# Reading a minibinder interface on an ASCH domain

A glutamate projects from a helix of the target, an ASCH domain-containing protein from Bacillales, offering a charged tip for polar partners and a short hydrocarbon stem for packing. Facing it is a 64-residue minibinder that presents a set of β-strands.

Target sequence: MTNGIFISIKPPYCKLIKSREKVNEFRSKIPKQPIKYFWVYESAPSSSLKYCAIVGTPVHFPDKVEEVGNGDLSFNEGNSKYTYAYPILKLYELTEAIPLNILKEMYQFSPPQGFAYCARYPELDPYLKNHAQWREVF

Starting binder: MKLELLKVRVSRLKTKKGDYILFYMRYKDKGSKKGTIVNFYLLFKYDKKKKKFKLKIAFRRKEN

The predicted pose of the binder on its target:
Amino acid sequence: MTNGIFISIKPPYCKLIKSREKVNEFRSKIPKQPIKYFWVYESAPSSSLKYCAIVGTPVHFPDKVEEVGNGDLSFNEGNSKYTYAYPILKLYELTEAIPLNILKEMYQFSPPQGFAYCARYPELDPYLKNHAQWREVF
Amino acid sequence: MKLELLKVRVSRLKTKKGDYILFYMRYKDKGSKKGTIVNFYLLFKYDKKKKKFKLKIAFRRKEN
């Protein structure tokens, strides 16, 4: 049914994702359905929708991730509050980030606290898929 | 401030909230040390009563 979610990520971690210094997105709660992509809202001070992350099957603790970058060791040691890790396989960046005030006006968008299913925004999700312009980061 | 226009995009967008025109303008601030990028967003919404598009949001954001 739904295979995408909106999530919020803080600007420092978005920077690490772009540089491949962070290769997993960690979560304490995930949807029960398989998720293939994230629409990434970059939180304050950016406060903009900026990325699409293509993700793989999540790893559930105590299964381990390869220790490559930010947060991987802490996840594997059980020293993290996060019990799920989504590998980030591809990253796309909007050629024109969409600020929160525009998202609110046009789509009644609220930055997700955990995640929001794409079906919650039936006009924004198809716009991002079919009309927005993206550049491939990796 | 010395702004060099890098990009303009104009989009017509309709949602259940209204009929919109979004102007996006990307500038380089040549007066800054780093060549700071400045983005401008102008969102117009169609006003059915006045039968014209009216400015709803004007927003500026610096990068770098």

Nothing here is measured in an experiment: all structures and effects on binding are computational predictions.

That glutamate, target Glu105, initially meets binder Tyr20, Leu43, Lys45, Lys56 and Ile57. Nearby, target Pro99, Ile102 and Met106 supply nonpolar surface. Each variant is made from, and compared with, the best design so far, called the template.

## Variant 1

What follows from combining Lys17Ile, Tyr20Phe, Leu22Ile and Tyr24Thr in the binder?

Prediction: The variant ranks far lower, and the starting design remains the template. No reliable complex emerges, so the new contacts are unknown. In the template, binder Lys17 rests on target Gln108, Tyr20 hydrogen-bonds to target Glu105, Leu22 grazes target Ile102 and Tyr24 lies against target Glu96. Removing the Tyr20 hydroxyl may matter, but its effect is not isolated.

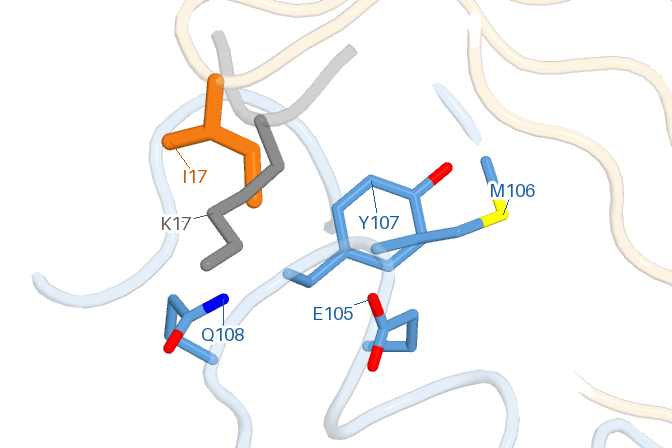
Lys17Ile near target Glu105, Met106, Tyr107 and Gln108, with the old side chain gray, the new one orange and target residues blue. Each close-up shows one of several predicted models, with close polar atoms joined by dashes; a bond that most other predictions lack is treated as absent in the text.

## Variant 2

How does Tyr24Arg, on the binder's second strand, fare?

Prediction: The modelled interface deteriorates sharply, and the substitution is dropped. Tyrosine lies against target Glu96, whereas arginine forms a salt bridge with target Glu105 in a different binding arrangement. The new charge may favor a placement that suits the rest of the binder poorly.

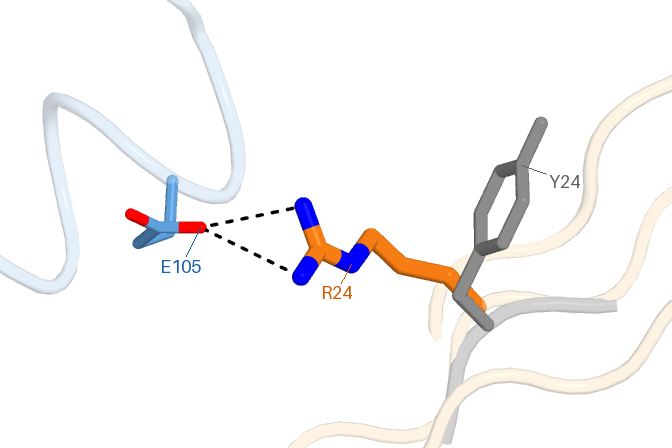
Tyr24Arg and target Glu105, with the old binder superimposed on the new pose.

## Variant 3

What does Leu13Ile do on the first strand?

Prediction: This variant ranks higher and becomes the template. Both side chains nestle against target Met106 and Tyr127, while binder Thr15 loses its hydrogen bond to the target Met106 backbone. The contacts do not explain the gain, though β-branched isoleucine generally suits strands.

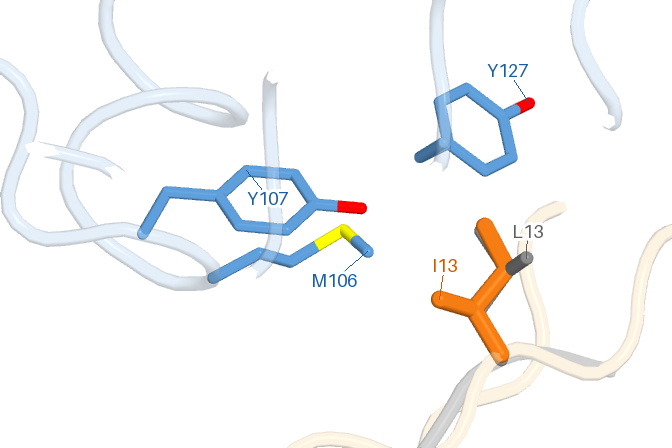
Leu13Ile beside target Met106, Tyr107 and Tyr127.

## Variant 4

How do Ile13Val, Tyr20Arg, Leu22Gln and Phe59Val perform together?

Prediction: They rank far lower and are discarded. The binder cannot be placed with confidence. Previously, Ile13 and Tyr20 both meet target Met106, Leu22 brushes target Ile102, and Phe59 covers target Pro99 and Asn101. Smaller or more polar replacements plausibly erode this packing, with no single culprit identifiable.

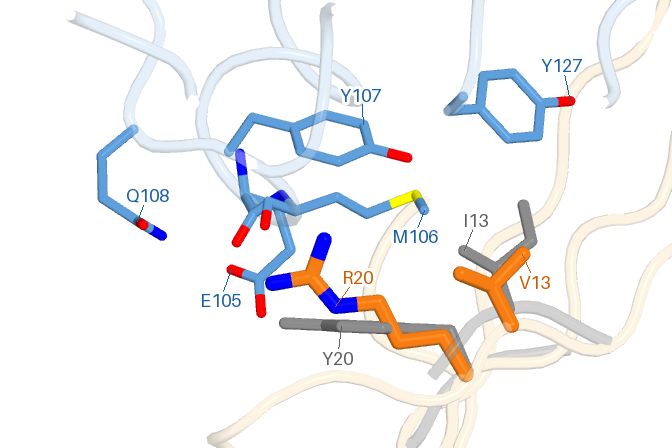
Tyr20Arg and Ile13Val, overlaid on the earlier pose, near target Glu105, Met106 and Tyr127.

## Variant 5

What is the effect of the loop substitution Lys17Arg?

Prediction: The ranking is essentially unchanged, so the template keeps lysine. Lysine contacts target Gln108; arginine extends along target Glu105 through Gln108, adding a salt bridge to Glu105 and a hydrogen bond to its backbone. Binder Thr15 regains its hydrogen bond, and Leu43 replaces Tyr41 against target Ile102. Extra contacts need not mean stronger predicted binding.

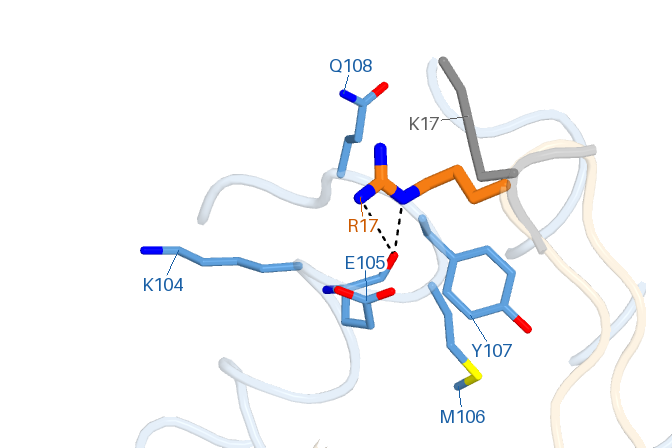
Lys17Arg alongside target Lys104 through Gln108.

## Variant 6

Where does Arg9Pro, on the first strand, rank?

Prediction: It ranks lower, and arginine stays. Arginine makes a salt bridge with target Glu96 and a hydrogen bond with target Gln133, while proline merely leans on Glu96. Binder Tyr41 also loses its hydrogen bond to the target Ala97 backbone. Both the lost polar contacts and proline's poor fit in strands could contribute.

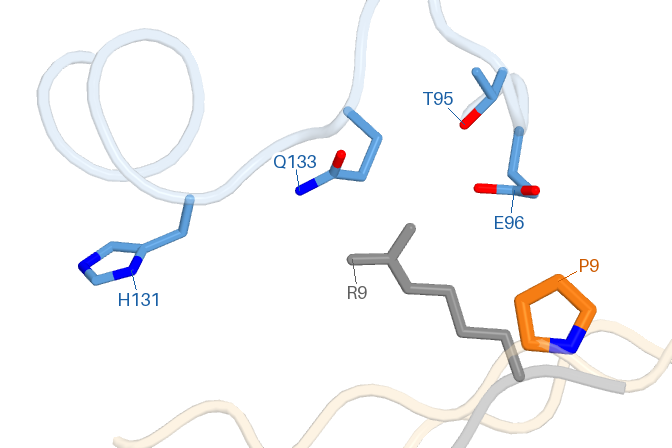
Arg9Pro among target Thr95, Glu96, His131 and Gln133.

## Variant 7

What happens with Lys17His?

Prediction: The modelled interface deteriorates, leaving the template as it is. The binder docks differently: position 17 leaves target Gln108, and histidine hydrogen-bonds to the target Ser46 backbone while touching target Ser48 and Pro99. The cost may reflect this overall relocation more than any local contact.

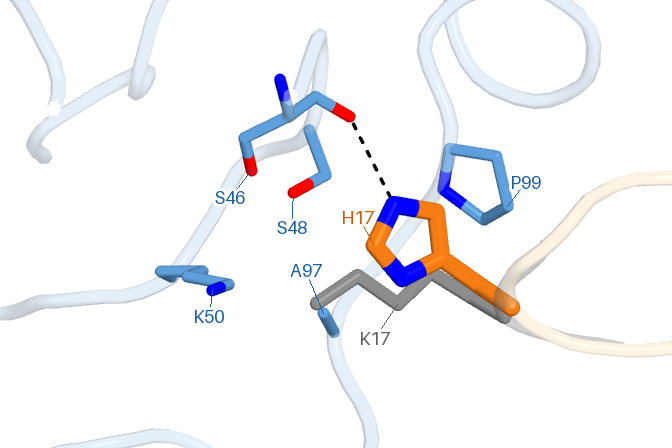
Lys17His near target Ser46, Ser48 and Pro99, with the old binder superimposed on the new pose.

## Variant 8

Does Lys16Ser, in the same loop, alter the ranking?

Prediction: The variant ranks about level and is not adopted. The binder backbone keeps its hydrogen bond to target Glu123, and serine trades lysine's packing there for a further hydrogen bond. Binder Thr15 again bonds to the target Met106 backbone. A contact made through the main chain may explain why position 16 tolerates the exchange.

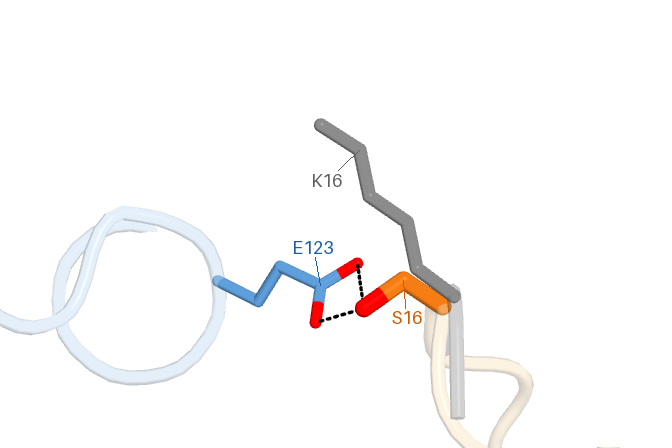
Lys16Ser next to target Glu123.

## Variant 9

How does the fourth strand respond to Arg61Leu?

Prediction: The modelled interface holds steady, and the template retains arginine. Hydrogen bonds to target Ser48 and the target Ser46 backbone give way to glancing contact from leucine. Those bonds appear to add little, perhaps because water can satisfy the same groups.

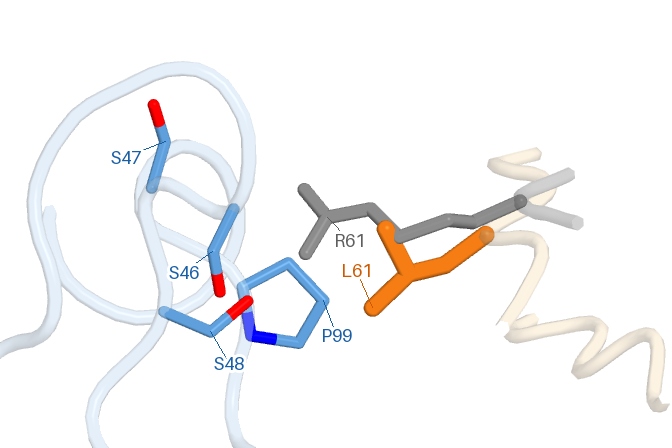
Arg61Leu facing target Ser46, Ser47, Ser48 and Pro99.

## Variant 10

What comes of Lys7Phe on the first strand?

Prediction: There is no appreciable change in rank, and lysine stays. Its salt bridge with target Glu96 disappears, and phenylalanine only skims that residue. The bridge seems dispensable, possibly because binder Arg9 also pairs with this glutamate.

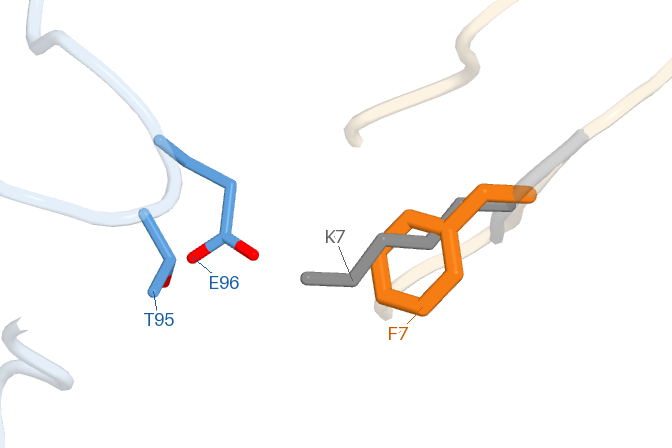
Lys7Phe beside target Thr95 and Glu96.

## Variant 11

How does Tyr20Leu, on the second strand, compare with the template?

Prediction: It ranks far lower and is rejected. Tyrosine hydrogen-bonds to both the side chain and backbone of target Glu105 and lies across it and target Met106. With leucine, no dependable binding arrangement is found. Hydrophobicity alone seems insufficient here, although the roles of ring and hydroxyl are not separated.

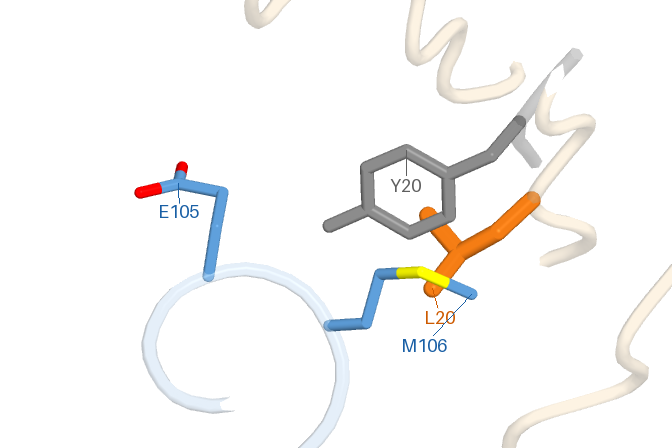
Tyr20Leu with target Glu105 and Met106.

## Variant 12

What does Tyr24Arg do now that the template carries Ile13?

Prediction: Again the modelled interface deteriorates greatly, and tyrosine is kept. Packing against target Glu96 is once more exchanged for a salt bridge to target Glu105 in an altered pose. The repeat suggests that a positive charge here cannot be counted on to pair with the acid its predecessor touches.

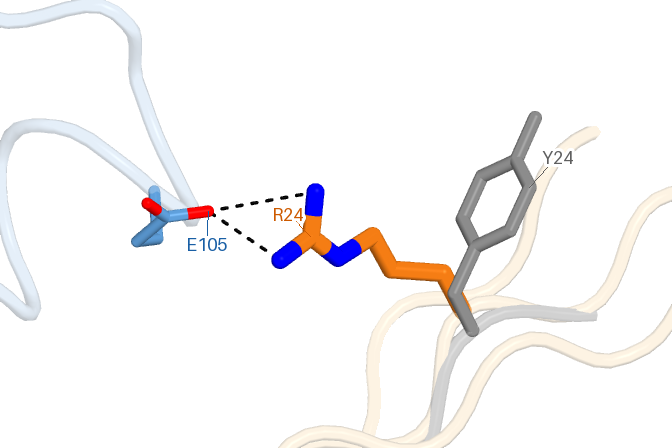
Tyr24Arg near target Glu105, with the old binder aligned to the new pose.

## Variant 13

What is the joint effect of Ser11Asp, Thr15Asn, Lys16Ser and Arg61Leu?

Prediction: The combination roughly ties with the template and is not carried forward. Position 11, previously without a steady partner, gains hydrogen bonds to target Tyr127 and His131. Asn15 bonds to the target Met106 backbone, where threonine makes only light contact, and Ser16 bonds to target Glu123. Meanwhile, position 61 gives up its bonds to target Ser46 and Ser48, and binder Arg9 its bond to target Gln133. Gains and losses may cancel.

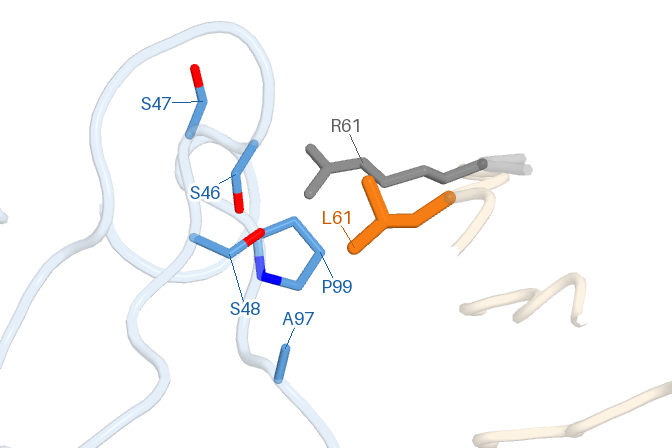
Arg61Leu near target Ser46, Ser48, Ala97 and Pro99.

## Variant 14

How does Leu43His, on the third strand, turn out?

Prediction: The variant ranks far below the template, which keeps leucine. Leucine sits against target Glu105 and Met106, whereas the histidine variant yields no trustworthy pose. A polar, rigid ring probably fits badly against methionine and the glutamate's stem.

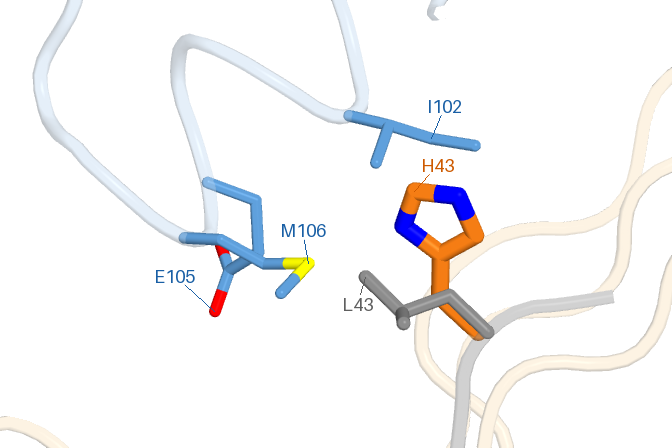
Leu43His, overlaid on the earlier pose, with target Ile102, Glu105 and Met106.

## Variant 15

What results from Ile57Tyr on the fourth strand?

Prediction: The modelled interface deteriorates markedly, so isoleucine remains. Isoleucine fits against target Asn101, Ile102 and Glu105; tyrosine retains only Glu105. Contacts gained by binder Thr15, Phe59 and Arg61 do not compensate. The ring may be too bulky to settle against this part of the helix.

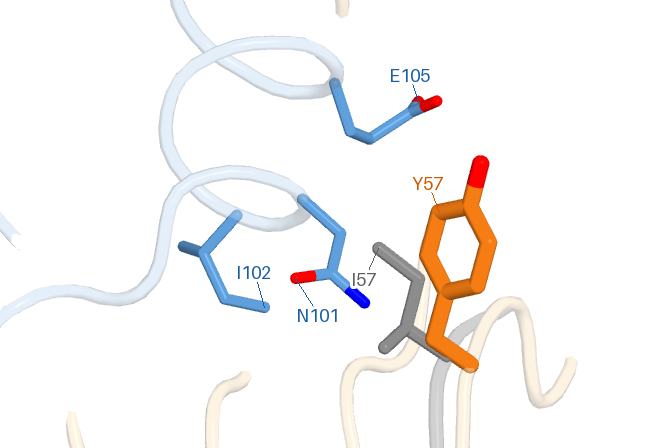
Ile57Tyr against target Asn101, Ile102 and Glu105.

## Variant 16

Where do Lys17Arg, Gly31Asp, Phe59Ala and Arg61Leu rank as a set?

Prediction: They rank higher, and all four enter the template. Arg17 reaches beyond target Gln108 to lie along the helix end and pair with target Glu105. Position 31 has no steady target contact before or after. Ala59 keeps target Pro99 but releases Asn101, and Leu61 swaps arginine's hydrogen bonds for packing against target Ser48, Ala97 and Pro99. Binder Thr15 recovers its hydrogen bond, and Leu43 gains target Ile102.

Lys17Arg and Arg61Leu are each neutral alone. A smaller residue at 59 may let Leu61 approach the target, but no variant isolates that effect.

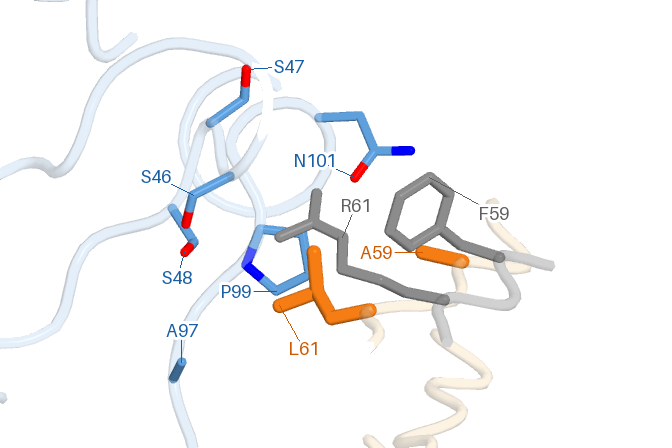
Arg61Leu and Phe59Ala near target Ser46, Ser48, Ala97, Pro99 and Asn101.

## Variant 17

What happens when Arg9His, Leu22Glu, Tyr41Ala and Lys45Leu are combined?

Prediction: The result ranks far lower and is set aside. No convincing complex is modelled. The substitutions remove the side chains that bridge to target Glu96 (Arg9) and Glu105 (Lys45), along with the Tyr41 ring covering target Ala97, Pro99 and Ile102. They also put a charge at position 22, formerly at the edge of target Ile102. Any of these could contribute.

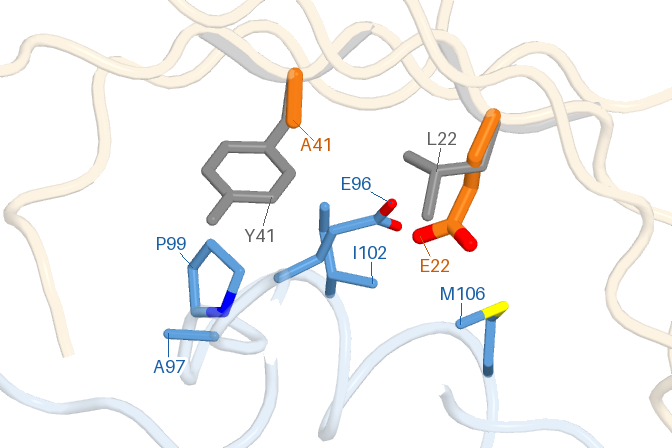
Tyr41Ala and Leu22Glu, overlaid on the earlier pose, near target Ala97, Pro99 and Ile102.

## Variant 18

What does Asn39Phe do on the third strand?

Prediction: The modelled interface deteriorates, and asparagine is retained. Neither side chain steadily touches the target, yet binder Ala59 loses target Pro99, and Leu61 loses target Ser48 and Ala97. The effect appears indirect, perhaps through crowding of the fourth strand.

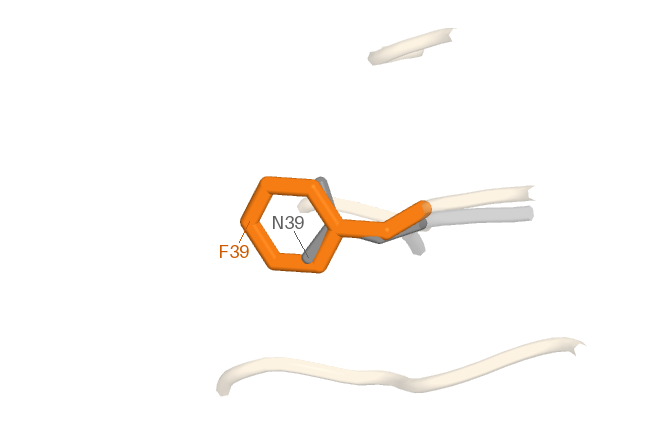
Asn39Phe, with no target residue near enough to be drawn.

## Variant 19

How do Arg9Asn, Lys16Asn, Lys56Gln and Ile57Trp fare together?

Prediction: This variant ranks far lower, and the template stands. Asn9 replaces the salt bridge to target Glu96 with a hydrogen bond and loses target Gln133, while Asn16 preserves the contacts with target Glu123. Gln56 largely withdraws from target Glu105, and Trp57 leaves it for target Pro99 while keeping Asn101 and Ile102. Binder Leu22 gains packing, but Ala59 and Leu61 lose some. Excess bulk at 57 would agree with Ile57Tyr, though the other substitutions may share responsibility.

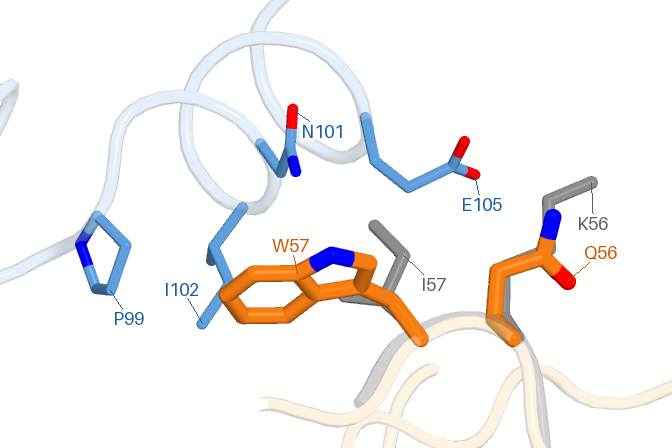
Ile57Trp and Lys56Gln beside target Pro99, Asn101, Ile102 and Glu105.

## What this target wants from a binder

The best design is variant 16, carrying Leu13Ile, Lys17Arg, Gly31Asp, Phe59Ala and Arg61Leu. It ranks far higher than the start, and its interface is predicted with confidence.

Final binder: MKLELLKVRVSRIKTKRGDYILFYMRYKDKDSKKGTIVNFYLLFKYDKKKKKFKLKIAARLKEN

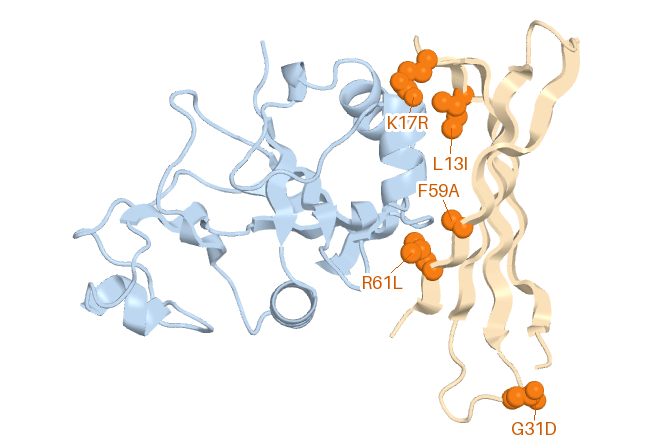
The whole final complex, with the target pale blue, the binder pale orange and side chains that differ from the start as orange spheres.

The predictions favor close packing around target Ile102, Glu105 and Met106. On the binder, that means a hydrogen-bonding tyrosine at 20 and compact aliphatic side chains at 13, 43 and 57, with isoleucine preferred to leucine at 13. Near target Glu96, they favor binder Tyr24 and Arg9. Binder Tyr41 and Lys45 also make contacts in the final model, although neither is tested alone.

Binder positions 7, 16 and 61 accept the single substitutions tried, and Arg17, Asp31, Ala59 and Leu61 are favored as a group. The predictions disfavor large aromatics at 39 or 57, histidine at 17 or 43, proline at 9, leucine at 20 and arginine at 24. Overall, they reward preserving the fit against the target helix more than adding polar contacts around its edges.